The target is a VRR-NUC domain-containing protein.

Target sequence: MVHKDSEKLVEMTLVNEIKKAKGLCIKLVCLHMIGLPDRLCLMPGSKIAFVELKTTGEKPRRIQEYMHEKIRNLGFDVFVIDTIEEVKTLVNNMRC

Starting antibody Fv, numbered sequentially along each chain: VH: QITLKESGPTLVKPTQTLTLTCTFSGFPPSTSTLYASWIRQPPGKALEWLASIYNPLQKYYNPSLKSRLTVTKDTSKNQVVLTMTNMDPVDTATYYCARIWSFSLDYWGQGTLVTVSS VL: DIQMTQSPSSLSTSVGDRVTITCRASQDDGNIIAWYQQKPGKAPKLLIYDNSILQSGVASRFSGSGSGTDFTFTISSLQPEDVATYFCQQGSHGRFTFGQGTKLEIK

Computed backbone of the complex, before any changes:
Amino acid sequence: MVHKDSEKLVEMTLVNEIKKAKGLCIKLVCLHMIGLPDRLCLMPGSKIAFVELKTTGEKPRRIQEYMHEKIRNLGFDVFVIDTIEEVKTLVNNMRC
Amino acid sequence: QITLKESGPTLVKPTQTLTLTCTFSGFPPSTSTLYASWIRQPPGKALEWLASIYNPLQKYYNPSLKSRLTVTKDTSKNQVVLTMTNMDPVDTATYYCARIWSFSLDYWGQGTLVTVSS
Amino acid sequence: DIQMTQSPSSLSTSVGDRVTITCRASQDDGNIIAWYQQKPGKAPKLLIYDNSILQSGVASRFSGSGSGTDFTFTISSLQPEDVATYFCQQGSHGRFTFGQGTKLEIK
């Protein structure tokens, strides 16, 4: 059985799960920098994650992938999440 | 300087599961990036990418081998582990781990020859 | 599922000659190409990344160019120590695809 979550459902789930965990899920908008991940998630214990949200099975566009690699080269993780199950996994991992 | 070293068995029987460990060392204290790929090379043949891992949610596998591969990471030990099931003599190769940087593999381990035979 | 076709498969030439190796990607997905040198019994060494950027510590006689589906690796003046097999590699979405390699020898 193949399940497909919309990008909006995945994003809404992330925002809600981060709030439940007493974090902030900040929408990233920058007119001068193309390809930034959709969200920056901040959690208690100085935990951070950049998150790109997609509909199940969709991949980042090339400009997004390039920006993700630049962020990773600086030592910050970027997660590409396309299911609500992965959202729950991410939030649980950040609590640790 | 960053160095990588592969460890694991050098001889495996057909149908057995291969487990290889890549250990990273020489990281600057401020570097937490442990992004790695596994690549193999049969004797005298081309390089074949097997798997990549950035984090528990960002794992990628060669589609032709995906059902046989699992990659995991233990950042506390600076280790990445590859598991490959149902080994066959055609899987005889030198297995490398390498660090991912800018869509490229900038540091490689020395490689370990894994022979699959009865 | 990008395939990388590398040519020639082998090349024999003289010290001081200009060497050109090409790679063709099966489709244009905004390809980003790296080039590697591998000497017998050794792991590959990264020479060129991001199509044309020289890796730190790599001699300036090595260069890369190209875009889209057609990519070129050049040694401007072949040296004896450049005898090796050379590979191109495309990277996307954490996946890597290698060309089949070019064995370079001195005549």

Every structure and outcome here is computed rather than measured.

What does light-chain Gly30Asp do to the starting design?

Result: The prediction is essentially unchanged, so the start remains the parent, the design to beat. Aspartate keeps the backbone hydrogen bond to target Arg62 and adds packing against it, to no evident benefit.

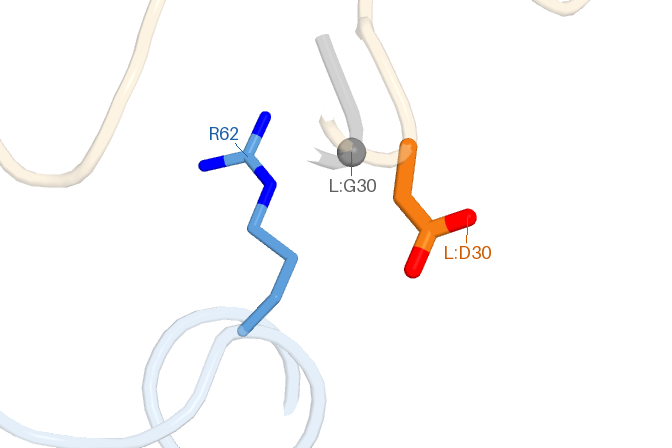
Light-chain Gly30Asp beside target Arg62, with the old side chain gray, the new one orange and target residues blue. Here and below, any dashes link polar atoms that lie close in one sampled model; some don't hold up in repeat predictions, and the text doesn't count them.

How does heavy-chain Asn55Met + heavy-chain Leu57Tyr + light-chain Ile32Phe fare?

Result: A large predicted loss. In the parent, heavy-chain Asn55 and Leu57 meet a mostly hydrophobic patch around target Phe79, while light-chain Ile32 touches target Tyr66. Bulkier residues may not fit, but the candidate cannot be placed reliably, and no single replacement can be blamed.

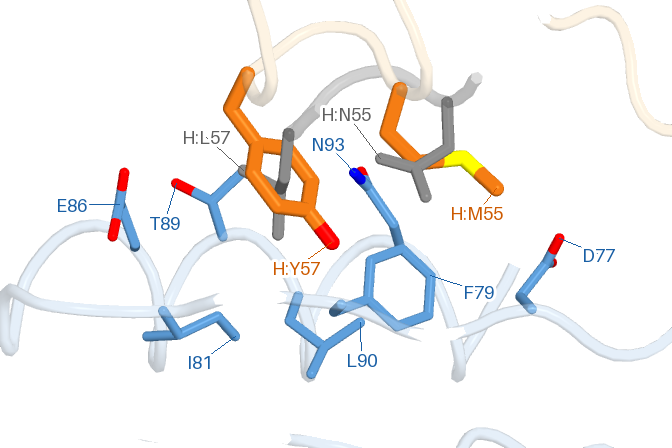
Heavy-chain Asn55Met + Leu57Tyr near target Phe79, Ile81 and Leu90.

What about heavy-chain Gln58Ile + light-chain Asp29His + light-chain His93Arg?

Result: The predicted loss is large, and the binding geometry is uncertain. Isoleucine cannot reproduce the hydrogen bond from heavy-chain Gln58 to the backbone of target Val80. The light-chain replacements may also hurt by shifting charge in the positive direction near target Arg62 and Lys59.

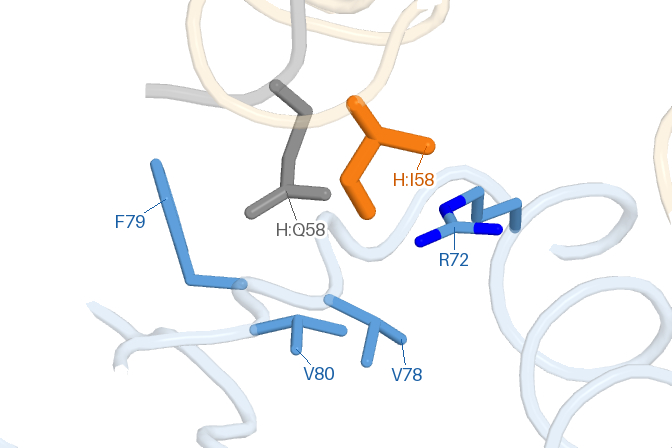
Heavy-chain Gln58Ile near target Phe79 and Val80.

Does light-chain Asp50Gln make a difference?

Result: The prediction stays level, and the parent stands. Neither side chain makes steady contact with the target.

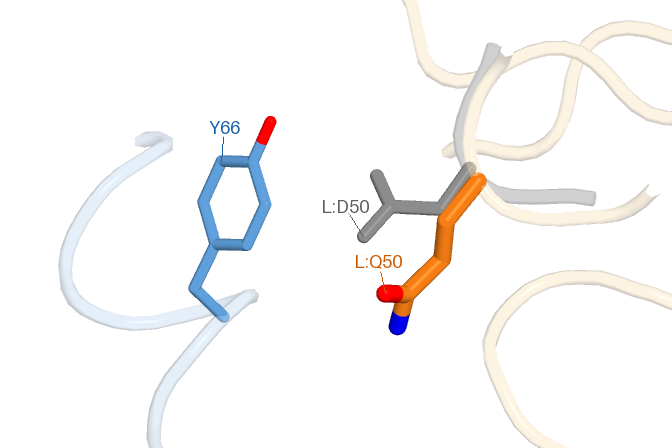
Light-chain Asp50Gln with target Tyr66.

What follows from heavy-chain Tyr35Gln?

Result: Little predicted change, so tyrosine stays. Glutamine loses the hydrogen bond to target Asp77 and only grazes target Arg72. Other contacts also slip, but heavy-chain Asn55 gains a hydrogen bond to the backbone of target Val78, which may compensate.

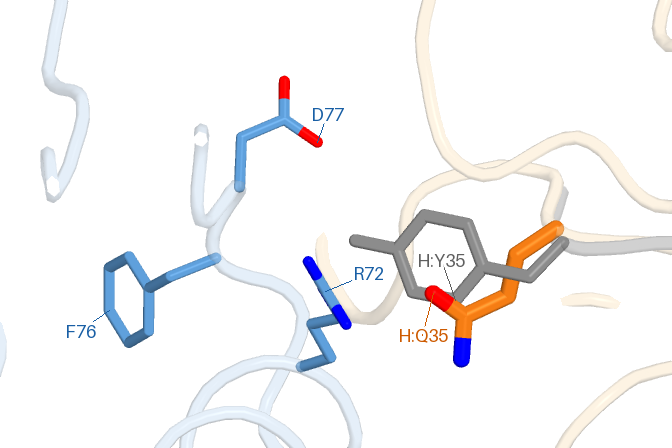
Heavy-chain Tyr35Gln near target Arg72 and Asp77.

How does heavy-chain Leu57Ala compare with the parent?

Result: It brings a large predicted loss. Leucine rests against target Phe79, Ile81, Glu86, Thr89 and Leu90, whereas the alanine candidate has no dependable placement. A methyl group is probably too small to cover this largely nonpolar surface.

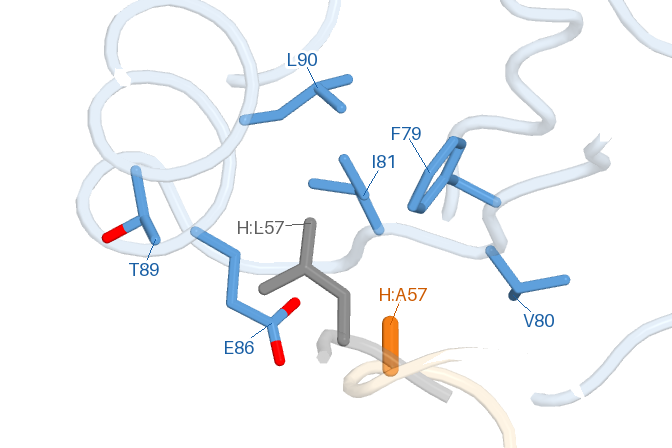
Heavy-chain Leu57Ala near target Phe79, Ile81 and Leu90.

What happens with heavy-chain Pro56Phe?

Result: A predicted gain makes this candidate the parent. Proline only brushes target Asn93, while phenylalanine lies against target Phe79, Thr89, Leu90 and Asn93. Burying an aromatic ring there plausibly explains the gain.

Other residues adjust. Heavy-chain Leu57 gives up target Glu86, Thr89 and Leu90, and heavy-chain Asn55 hydrogen-bonds to the backbone of target Val78. Light-chain His93 picks up target His68 and Arg72.

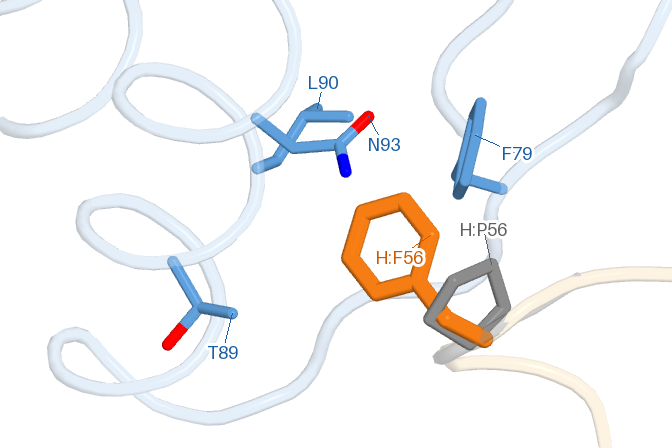
Heavy-chain Pro56Phe with target Phe79, Thr89, Leu90 and Asn93.

Where does heavy-chain Asn55Gly + light-chain Ser92Asp + light-chain Arg95Val lead?

Result: To a large predicted loss, with no trustworthy model of the complex. Valine removes a like charge near target Lys59. However, glycine deletes the side chain that meets target Val78 and Phe79, and aspartate may repel target Glu65. Either could outweigh any relief.

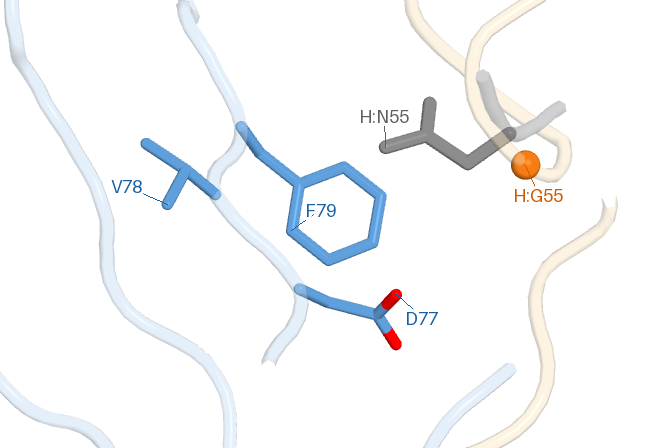
Heavy-chain Asn55Gly near target Val78 and Phe79.

What does light-chain Gly30Asp do now that the parent carries heavy-chain Phe56?

Result: The prediction hardly moves, and the replacement is not kept. Aspartate again leans on target Arg62 and adds a backbone hydrogen bond to target Tyr66. Extra contacts need not mean a better design.

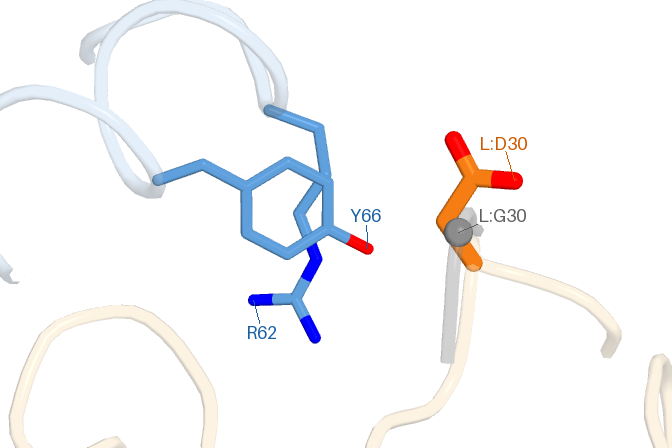
Light-chain Gly30Asp with target Arg62 and Tyr66.

How does heavy-chain Phe56Tyr + light-chain Asp29Gln + light-chain Asp50Asn turn out?

Result: This is a predicted loss. Tyrosine keeps the ring's contacts and adds a hydrogen bond to target Asn93. Light-chain position 29 keeps its backbone bond to target Arg62, and light-chain position 50 still has no steady partner. Light-chain His93 loses target His68 and Arg72, but the contacts offer no clear cause.

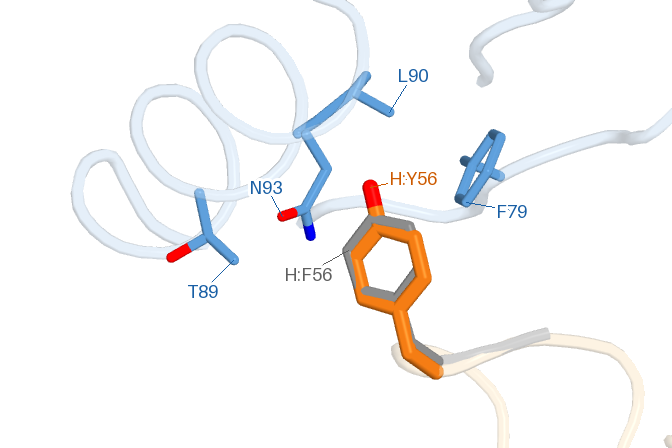
Heavy-chain Phe56Tyr with target Phe79, Thr89, Leu90 and Asn93.

What is the effect of heavy-chain Asn55Ile alone?

Result: A large predicted loss follows, and the antibody's position becomes uncertain. Asparagine touches target Phe79 and hydrogen-bonds to the backbone of target Val78. Isoleucine is branched and nonpolar, so the site probably depends on asparagine's amide or the loop shape it allows.

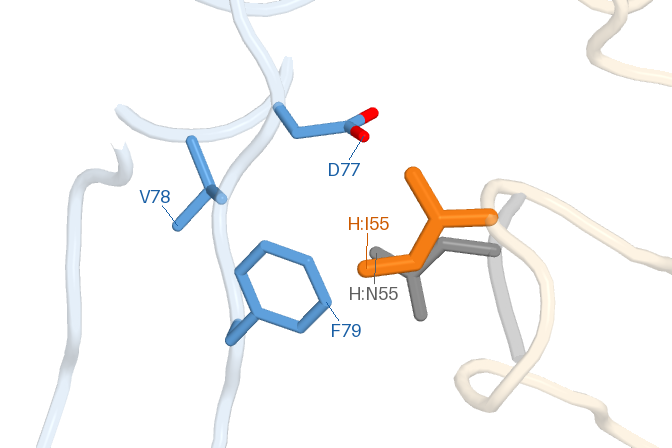
Heavy-chain Asn55Ile, overlaid on the parent's pose, near target Asp77, Val78 and Phe79.

Does heavy-chain Trp101Tyr change the picture?

Result: The candidate comes out about even, so tryptophan stays. Either ring rests on target Asn73. Light-chain His93 trades target His68 and Arg72 for Lys59 and Glu65, suggesting that its former contacts are replaceable.

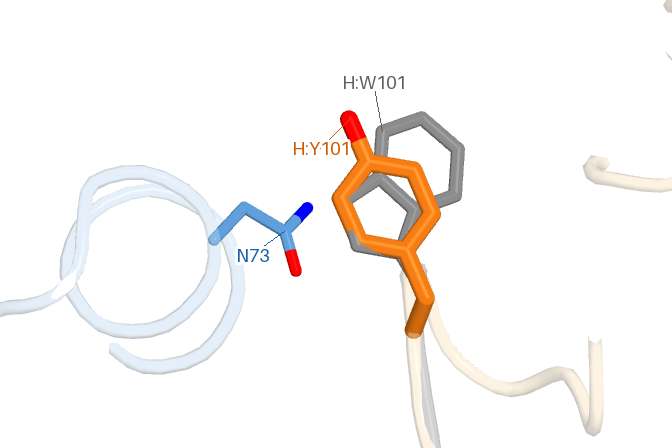
Heavy-chain Trp101Tyr beside target Asn73.

What comes of heavy-chain Ser32Arg + light-chain Gly30Asp + light-chain His93Asn?

Result: A predicted gain, and all three pass into the new parent. At light-chain position 93, histidine contacts target Glu65, His68 and Arg72. Asparagine stays against target Glu65 and hydrogen-bonds to its backbone and to target Glu69, so a small amide may suit this acidic stretch of helix.

The new aspartate presses on target Arg62 but is neutral in effect when tried alone, and neither residue at heavy-chain position 32 has a steady partner. The asparagine is a plausible contributor, though no candidate isolates it.

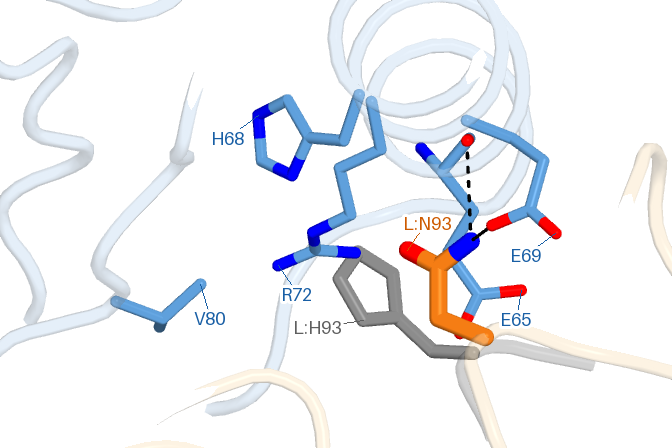
Light-chain His93Asn near target Glu65, His68, Glu69 and Arg72.

How does the design respond to heavy-chain Tyr54Asp + heavy-chain Leu57Met + light-chain Ser92Gln?

Result: With a large predicted loss. Aspartate loses tyrosine's packing against target Arg72 and its hydrogen bond to target Glu69, which it may repel. Methionine leaves target Phe79 and Ile81 for Glu86 and Thr89, while glutamine reaches target Arg62. The antibody shifts, and heavy-chain Thr33 and Tyr35 lose contacts. A new salt bridge from heavy-chain Arg32 to target Glu69 does not appear to compensate.

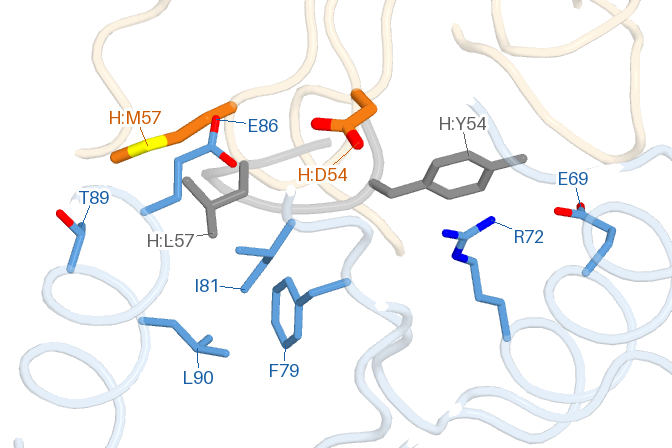
Heavy-chain Tyr54Asp + Leu57Met near target Glu69, Arg72, Phe79 and Ile81.

What about heavy-chain Asn55Leu + heavy-chain Ile100His + light-chain Asn93Tyr?

Result: The candidate shows a large predicted loss and settles into no reliable arrangement. Both asparagines hydrogen-bond to the target's backbone in the parent, so their removal is a likely cause. Heavy-chain Ile100 only skims target Glu69, and its share is unknown.

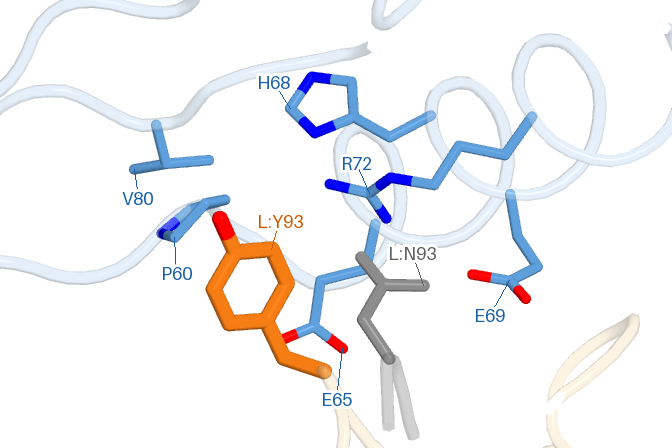
Light-chain Asn93Tyr near target Glu65, His68 and Glu69.

What does heavy-chain Tyr54Phe + light-chain Asp30Phe + light-chain Ser92Ala yield?

Result: A large predicted loss. Heavy-chain Phe54 still meets target Arg72 but lacks the hydroxyl that bonds to target Glu69. Light-chain Phe30 spreads over target Arg62, Ile63 and Tyr66, and the alanine makes only glancing contact. Light-chain positions 30 and 91 lose their backbone bonds to target Arg62, and light-chain Asn93 loses its bond to the backbone of target Glu65. These losses seem to outweigh the new contacts, including a salt bridge from light-chain Asp29 to target Arg62.

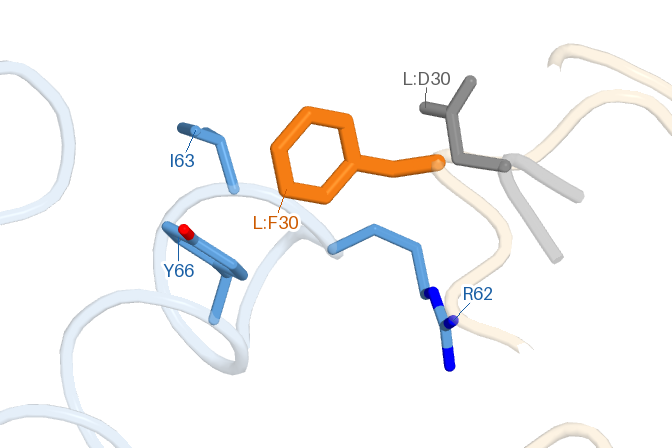
Light-chain Asp30Phe with target Arg62, Ile63 and Tyr66.

The best design carries heavy-chain Ser32Arg + heavy-chain Pro56Phe + light-chain Gly30Asp + light-chain His93Asn. It shows a large predicted gain over the start, with moderate confidence in the modelled interface.

Final sequence: VH: QITLKESGPTLVKPTQTLTLTCTFSGFPPSTRTLYASWIRQPPGKALEWLASIYNFLQKYYNPSLKSRLTVTKDTSKNQVVLTMTNMDPVDTATYYCARIWSFSLDYWGQGTLVTVSS VL: DIQMTQSPSSLSTSVGDRVTITCRASQDDDNIIAWYQQKPGKAPKLLIYDNSILQSGVASRFSGSGSGTDFTFTISSLQPEDVATYFCQQGSNGRFTFGQGTKLEIK

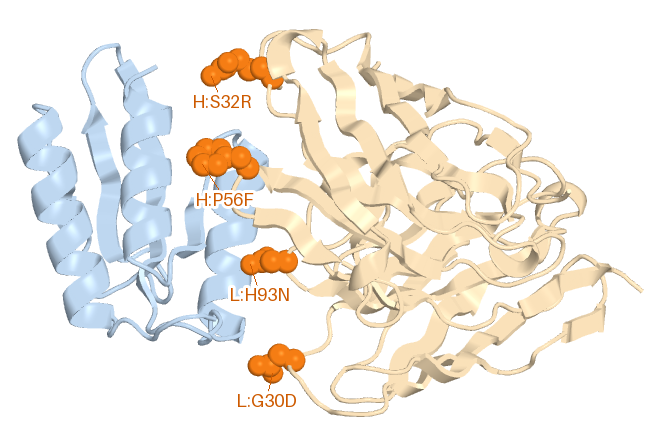
The whole final complex, with the target pale blue, the binder pale orange and side chains that differ from the start as orange spheres.

The predictions favor hydrophobic cover around target Phe79, supplied by an aromatic ring at heavy-chain position 56 and leucine at 57. Beside them, the amides of heavy-chain Asn55 and Gln58 bond to the backbone of the target's strand, with the stronger evidence for Asn55. Along the target's helix, the favored design is more polar: heavy-chain Tyr54 and light-chain Asn93 bond to target Glu69, and the light-chain backbone at 29, 30 and 91 holds target Arg62. Heavy-chain Phe103 also lies on this helix, though it is never varied.

Heavy-chain position 35 tolerates glutamine, heavy-chain 101 tolerates tyrosine, and light-chain 50 tolerates glutamine. The predictions argue against replacing heavy-chain Asn55 or shrinking heavy-chain Leu57 and, less directly, against trading the hydrogen bonds along the helix for extra bulk.